Minibinder mutations against a Streptococcus peptidase

Target, a peptidase from Streptococcus: MAKYYIHLIDKLILTGGQNVQPSYYHEERTIDSDNYLPKRDEFELALIRAAQENQKPIFGICRGLQLYNVAQGGSLHQSISEHWQDIDGQEVSQTIQLTQNSPLYDIYKSDPSVNSFHRQAIKDLAPDLEIIALSDNQQIIEAVHSAYPTKFLEVQWHPELLYGKREIEKELFHYIVNKL

Starting binder: RRVTRLLMEPSPGQEVTLVRRRLSGGGPAVLAILVPDPDDPNPARRRRDRILLEVLAEELEERARREAQ

Predicted complex (target, then binder):
Amino acid sequence: MAKYYIHLIDKLILTGGQNVQPSYYHEERTIDSDNYLPKRDEFELALIRAAQENQKPIFGICRGLQLYNVAQGGSLHQSISEHWQDIDGQEVSQTIQLTQNSPLYDIYKSDPSVNSFHRQAIKDLAPDLEIIALSDNQQIIEAVHSAYPTKFLEVQWHPELLYGKREIEKELFHYIVNKL
Amino acid sequence: RRVTRLLMEPSPGQEVTLVRRRLSGGGPAVLAILVPDPDDPNPARRRRDRILLEVLAEELEERARREAQ
């Protein structure tokens, strides 16, 4: 099924959602939560593999970043604090630090403020991923990127919620749709 | 239509949604597969997924206009 879907598309988009099942990164569940859907994890991991085999670019949001890291051999912090804002997602709550010389820096041109709705984060970064954004205190990976073997861009915040609010997100989604 | 659901595997977590548009310079472009969970009990997640679909559809429409000259 995954290969069938991947042949129909130009790009794969990974959305936010449930926690990734820790067994996929060789851990046991350490939090008391039922916010898991292992069948979704299995399917999306198959989609990622098929997209990579067919050189289809991948963009991921929130859970999408976390799942992609796990797919490539990384792991997650299963519980973090201070990255779930109490205000509406059209409002920003944290400044992030962009690595210069990256697609995100080319778009934003400075360190932007973004929203945040996540209780997990990358722990061990997978070996082929490049960090291109960090939280202001440098504790949380906020974006990763690669151009090889498969182009991908993954972000920890929700830029889709800012799209109608700020012009710069139109530039980001223009890049995702036309350049990635 | 700009957004098409494919329900080939109608189990939770295995449904896909395509964002696609006919481009004047070629056949239809199928931009993306999204794996939204329409039965997710969290309405905020469902809302965010809907907004993302609308954003991608708008950008694909803009691309189609640009390619039409």

All structures and effects on binding below were predicted by computer, and none was measured.

Design 1. A29L ranked about the same as the starting binder. Ala29, on the binder's third strand, only grazed the target's Asp10, and leucine did no more. The larger side chain apparently found no extra surface to bury. The starting binder remained the incumbent, the design on which the next mutations were made.

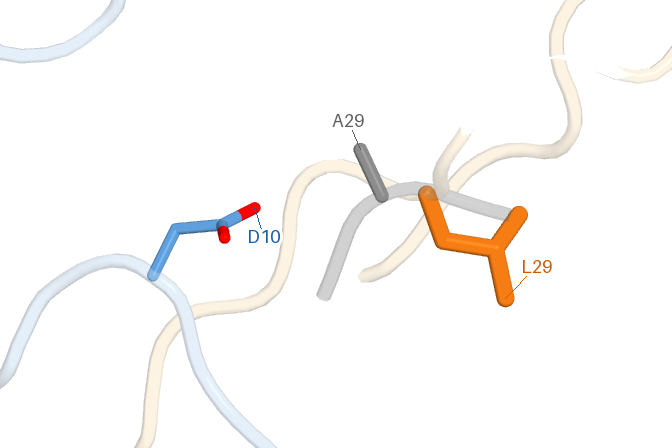
A29L beside target Asp10, with the old side chain in gray, the new one in orange and the target residue in blue. Throughout, dashed lines are the polar contacts of just the one model drawn; the text follows the consensus of the predictions, so the two can differ.

Design 2. I33D/V35N/R63Y gave a predicted loss and was dropped. Ile33, on the third strand, had rested against target Leu12 and made a backbone hydrogen bond with target Ile13. Asp33 instead bonded through its backbone to the target's Thr15 and lay against its Phe43 and Glu44, bringing like charges together. In the following binder loop, Asn35 lost the contact that valine had made with Glu44. On the binder's helix, Tyr63 touched target Asn178, as arginine had. Putting an acid in place of a hydrophobic residue near Glu44 was a plausible cause, though I33D was not tested alone.

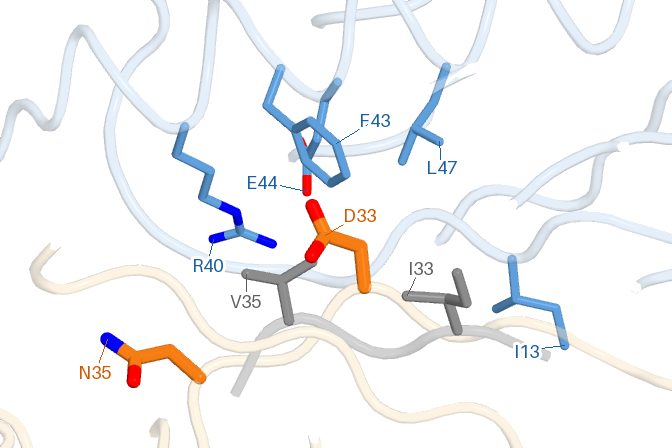
I33D and V35N, with the old binder laid onto the new pose, near target Ile13, Arg40, Phe43, Glu44 and Leu47.

Design 3. With E9W/L31H/R48H, predicted binding was weaker. Binder loop residue Glu9 had no stable partner, whereas Trp9 reached target Arg40. On the third strand, Leu31 had leaned on target Lys11, and His31 formed a backbone hydrogen bond with it instead. His48, on the helix, kept arginine's contacts with target His158 and Leu161. Other contacts shifted: binder Met8 left target Tyr4 and gained target Phe43, while binder Gln14 and Val16 lost Phe43 and target Tyr5, respectively. No single mutation could be blamed, and none was kept.

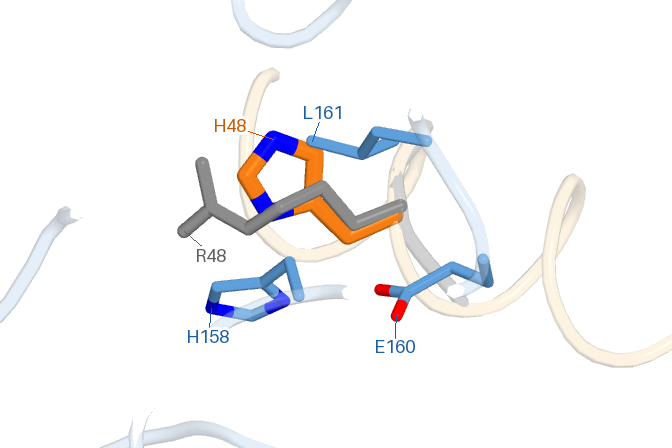
R48H with target His158, Glu160 and Leu161.

Design 4. G27R ranked better than the incumbent. Neither glycine nor arginine at this third-strand position made a lasting contact with the target, so the contacts did not explain the gain. Replacing a flexible glycine may have steadied the strand, or the positive charge may have been drawn toward target Asp10, but both ideas were conjecture. This design became the incumbent.

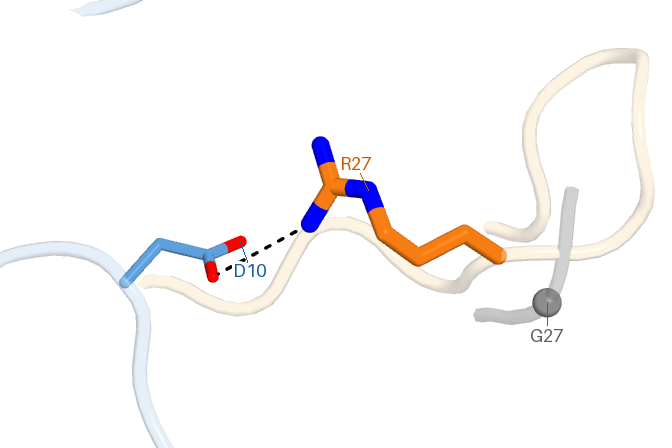
G27R shown with target Asp10.

Design 5. For V16G/A32F/L34F, predicted affinity was lower. Val16, on the binder's second strand, had covered target Tyr5 and Phe43, and glycine left no side chain to do so. Binder Ala32 had touched target Ile9 and made backbone hydrogen bonds with target Lys11 and Ile13; Phe32 met the latter pair without those bonds. Leu34, just past the third strand, had nestled among the target's Leu12, Leu14, Glu44 and Leu47, with backbone bonds to Ile13 and Thr15. Phe34 touched only Thr15. The rings may have been too bulky for close strand pairing, but their effect could not be separated from the removal of Val16. The incumbent stayed.

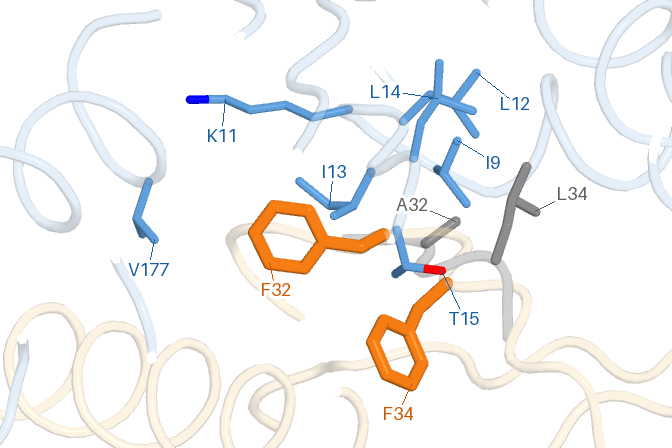
L34F and A32F with target Ile9, Lys11 through Thr15, and Val177.

Design 6. Q14V was predicted to be harmless, with no advantage. Gln14, in a binder loop, had touched target Phe43, and valine added the target's Lys39 and Arg40. Binder Pro10 also settled against target Tyr5 and Phe43, and binder Leu18 against target Leu8. The broader footprint did not improve the ranking, and the mutation was not carried forward.

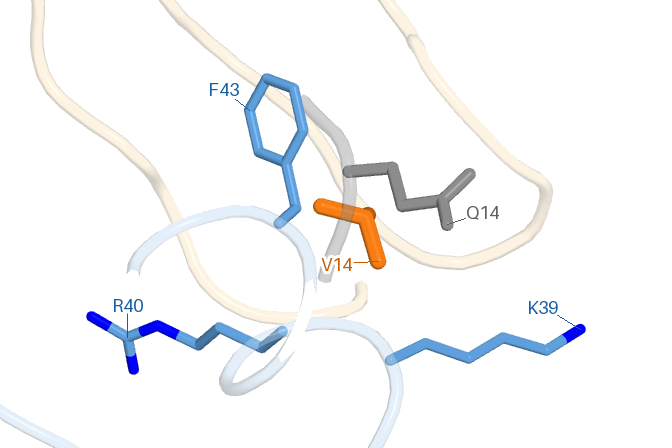
Q14V with target Lys39, Arg40 and Phe43.

Design 7. M8E/V30I/V55A ranked worse and was set aside. On the binder's first strand, Glu8 kept methionine's contact with target Tyr5 and added a hydrogen bond to it. Ile30, on the third strand, preserved valine's contact with target Ile9 and its backbone bonding to target Asp10. On the helix, Ala55 still met target Tyr163 and Phe173. Binder Leu60 gained target Val177, but binder Ile51 lost target Leu161 and binder Arg66 lost a hydrogen bond to target His174. The contacts gave no clear cause, although glutamate and alanine both offer less nonpolar surface to aromatic rings than the residues they replaced.

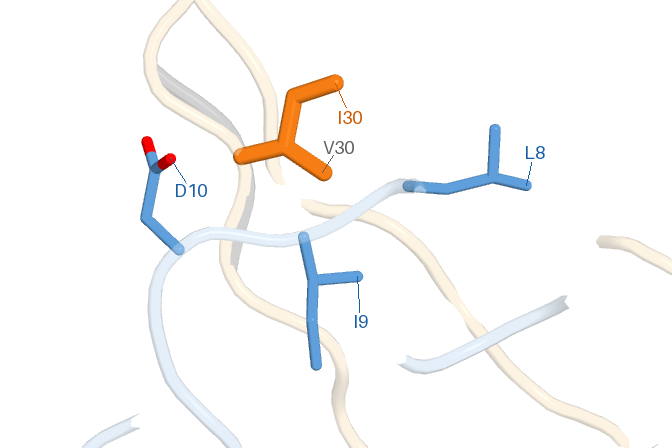
V30I with target Leu8, Ile9 and Asp10.

Design 8. V19L/D49G/E59Q brought a predicted gain. Position 19, on the binder's second strand, had no stable target contact before or after. On the helix, Gly49 gave up aspartate's faint contact with target Thr15. Gln59 kept glutamate's hydrogen bond to target Tyr163 and its contacts with target Phe173 and Val177, but now lay against target His174 rather than Tyr163. Binder Glu58 gained a hydrogen bond to Tyr163, while binder Arg66 lost its bond to His174. A neutral amide may suit this largely nonpolar patch because it costs less to shield from water than a carboxylate, though E59Q was not isolated. All three mutations passed into the new incumbent.

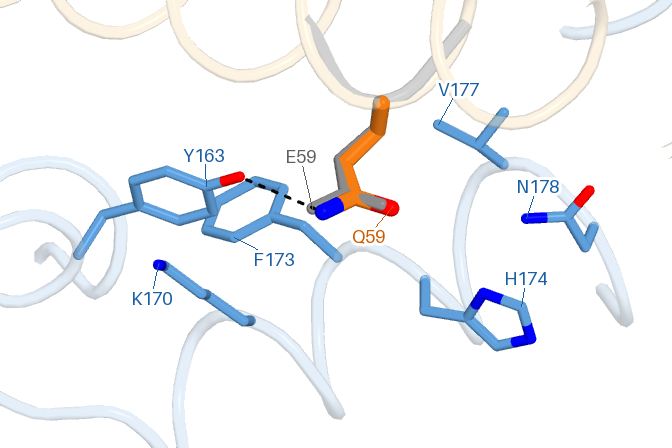
E59Q with target Tyr163, Lys170, Phe173, His174, Val177 and Asn178.

Design 9. R2P/A29G/Q59E was predicted to be harmful. Binder position 2 had no persistent target contact either way, and Gly29 skimmed target Asp10 as alanine had. The restored Glu59 formed a salt bridge with target Lys170, as did binder Glu62. However, Glu59 lacked the contact with target His174, and binder Glu58 lost its hydrogen bond to target Tyr163. Binder Leu34 and Arg45 also lost target Leu14 and Gln18, respectively. The result fitted a preference for glutamine at 59 despite the salt bridges, although the new proline or glycine could have disturbed the binder's backbone. The incumbent was retained.

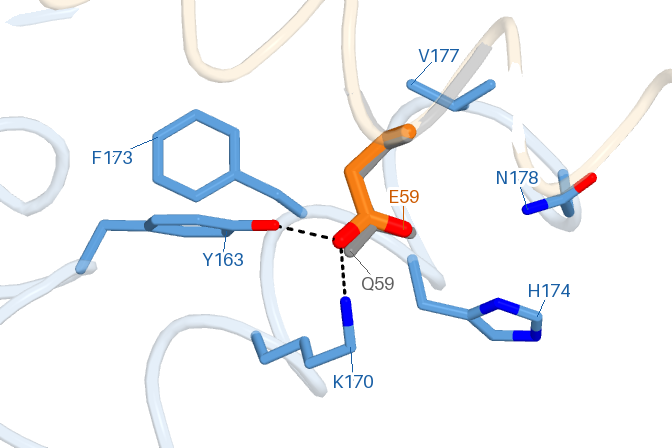
Q59E with target Tyr163, Lys170, Phe173, His174, Val177 and Asn178.

Design 10. A32I weakened predicted binding and was not kept. Isoleucine retained alanine's contact with target Ile9 and its backbone bonds to target Lys11 and Ile13, and it also reached target Tyr5 and Leu12. Meanwhile, binder Leu34 lost the target's Leu12 and Leu14, along with its backbone bond to Ile13. As a lone mutation, this suggested that extra bulk at 32 gains local contact at the price of unseating Leu34.

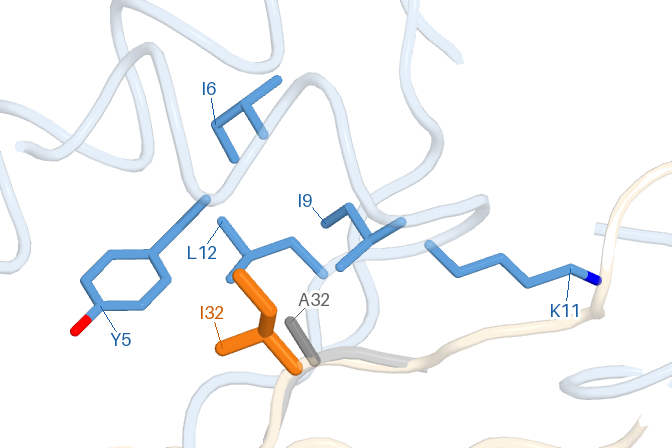
A32I with target Tyr5, Ile6, Ile9, Lys11 and Leu12.

Design 11. R45M/L52Y/Q59F ranked far worse and was discarded. The binder could no longer be placed reliably on the target, so only the old contacts of these helix residues could be read. Arg45 had lain along target Gly17 and Gln18 and hydrogen-bonded to target Asn35. Leu52 had fitted among the target's Thr15, Ile61, Glu160 and Phe173, and Gln59 had bonded to target Tyr163. Removing hydrogen-bonding groups while crowding aromatic rings onto the helix face might account for the large loss, but each mutation's share was unknown.

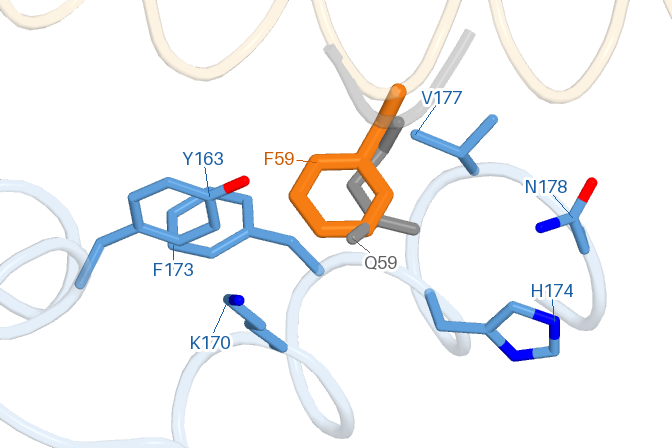
Q59F with target Tyr163, Lys170, Phe173, His174, Val177 and Asn178.

Design 12. E9V left predicted affinity essentially unchanged. In the incumbent, loop residue Glu9 touched target Met1, whereas valine had no regular partner. Binder Gln14 gained a hydrogen bond to the backbone of target Lys39. The Met1 contact appeared dispensable, and the incumbent stood.

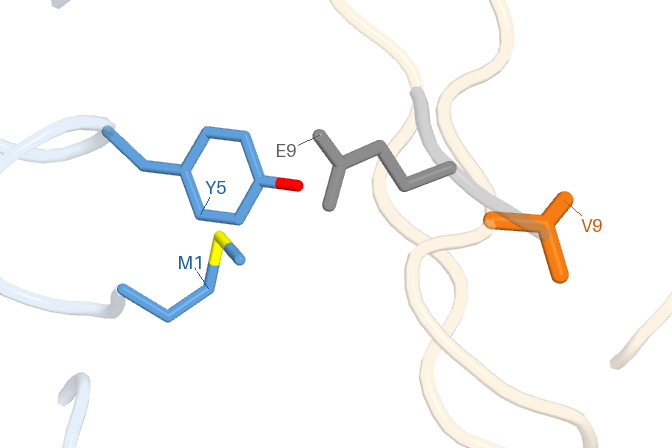
E9V with target Met1 and Tyr5.

Design 13. P36Q produced neither a predicted gain nor a loss. Pro36, in the loop after the binder's third strand, had only brushed target Thr15, Gly16 and Arg40, and glutamine held no contact. Binder Pro10 picked up target Tyr5 and Phe43, and binder Gln14 bonded to the backbone of target Lys39. As in design 6, added contact in that region brought no net benefit. Proline was kept.

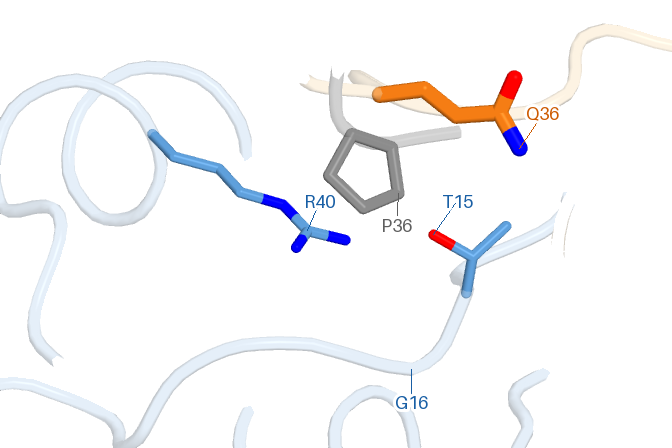
P36Q with target Thr15, Gly16 and Arg40.

Design 14. After A32V/P36R/R63Q, predicted binding was weaker, and the incumbent remained. Binder Val32 touched target Ile13 but lacked alanine's backbone bonds and its contact with target Ile9. Along the same strand, Val30 lost a hydrogen bond to target Asp10, Leu31 lost target Lys11, and Ile33 lost Ile13. Binder Arg36 found no stable partner. On the helix, Arg63 had bonded to the backbone of target Val177 while sitting near the like-charged Lys11, and Gln63 bonded to target Asn178 instead. Loosened strand pairing from a larger residue at 32 would agree with designs 5 and 10, though the other mutations may have contributed.

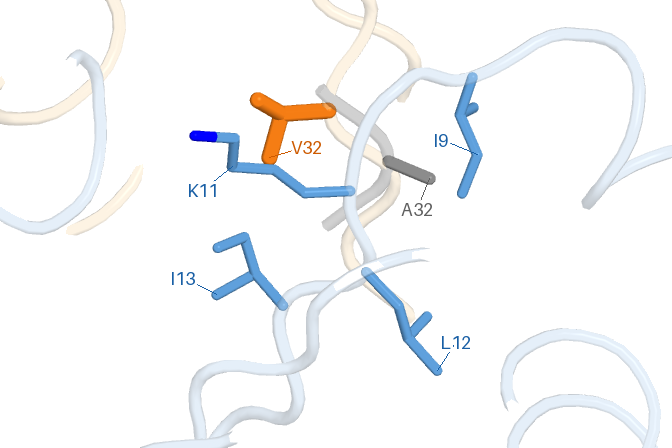
A32V with target Ile9, Lys11, Leu12 and Ile13.

Design 15. R66Q ranked level with the incumbent. Near the end of the binder's helix, Arg66 made only glancing contact with target His174 and Asn178, and glutamine just reached His174. The position seemed too peripheral to matter much, and the mutation was not adopted.

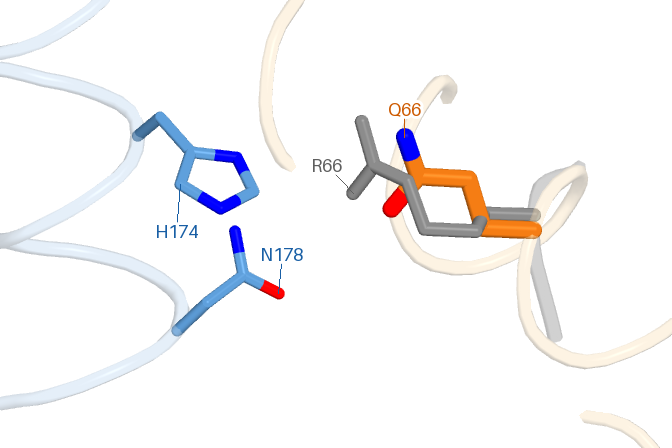
R66Q with target His174 and Asn178.

Design 16. With R63K, predicted binding was about as strong as before. Binder Lys63 stayed against target Asn178 and hydrogen-bonded to it, replacing arginine's bond to the backbone of target Val177. The close approach to the positive charge of target Lys11 also disappeared. These changes appeared either to be minor or to cancel, and Arg63 was retained.

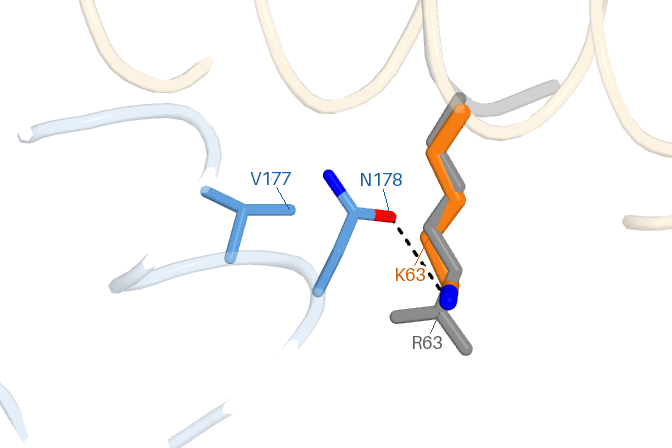
R63K with target Val177 and Asn178.

The best binder overall was design 8, which carried V19L/G27R/D49G/E59Q. It ranked better than the starting binder, and its interface was predicted with confidence.

Final sequence: RRVTRLLMEPSPGQEVTLLRRRLSGGRPAVLAILVPDPDDPNPARRRRGRILLEVLAEQLEERARREAQ

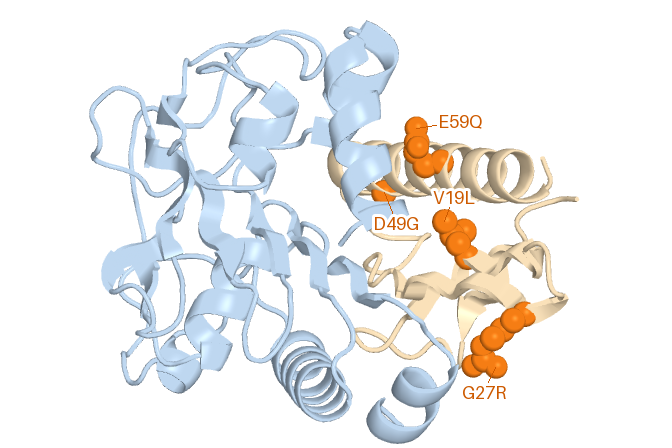
The whole final complex, with the target in pale blue, the binder in pale orange and the side chains that differ from the start as orange spheres.

The predictions favored a binder whose residues 30 to 34 paired closely, backbone to backbone, with target Asp10, Lys11 and Ile13. That arrangement went with a small alanine at 32 and a leucine at 34 reaching toward target Leu12, Leu14 and Leu47. Every design with a larger residue at 32 ranked worse. Beside this strand, the binder's nonpolar Met8 and Val16 covered target Tyr5, and Val16 also met target Phe43.

On the binder's helix, the favored design set aliphatic Leu52, Val55 and Leu56 around target Phe173, with Arg45 bonding to target Asn35 and both Glu58 and a neutral Gln59 bonding to target Tyr163. Support for these choices came from contacts and combined mutations only. Arginine was preferred to glycine at binder position 27 without any steady contact, while single substitutions at 9, 14, 29, 36, 63 and 66 made little difference. The predictions argued against bulk at 32 and, less directly, against an acid at 33, loss of nonpolar side chains at the interface, and aromatic rings at 52 and 59 combined with removal of Arg45.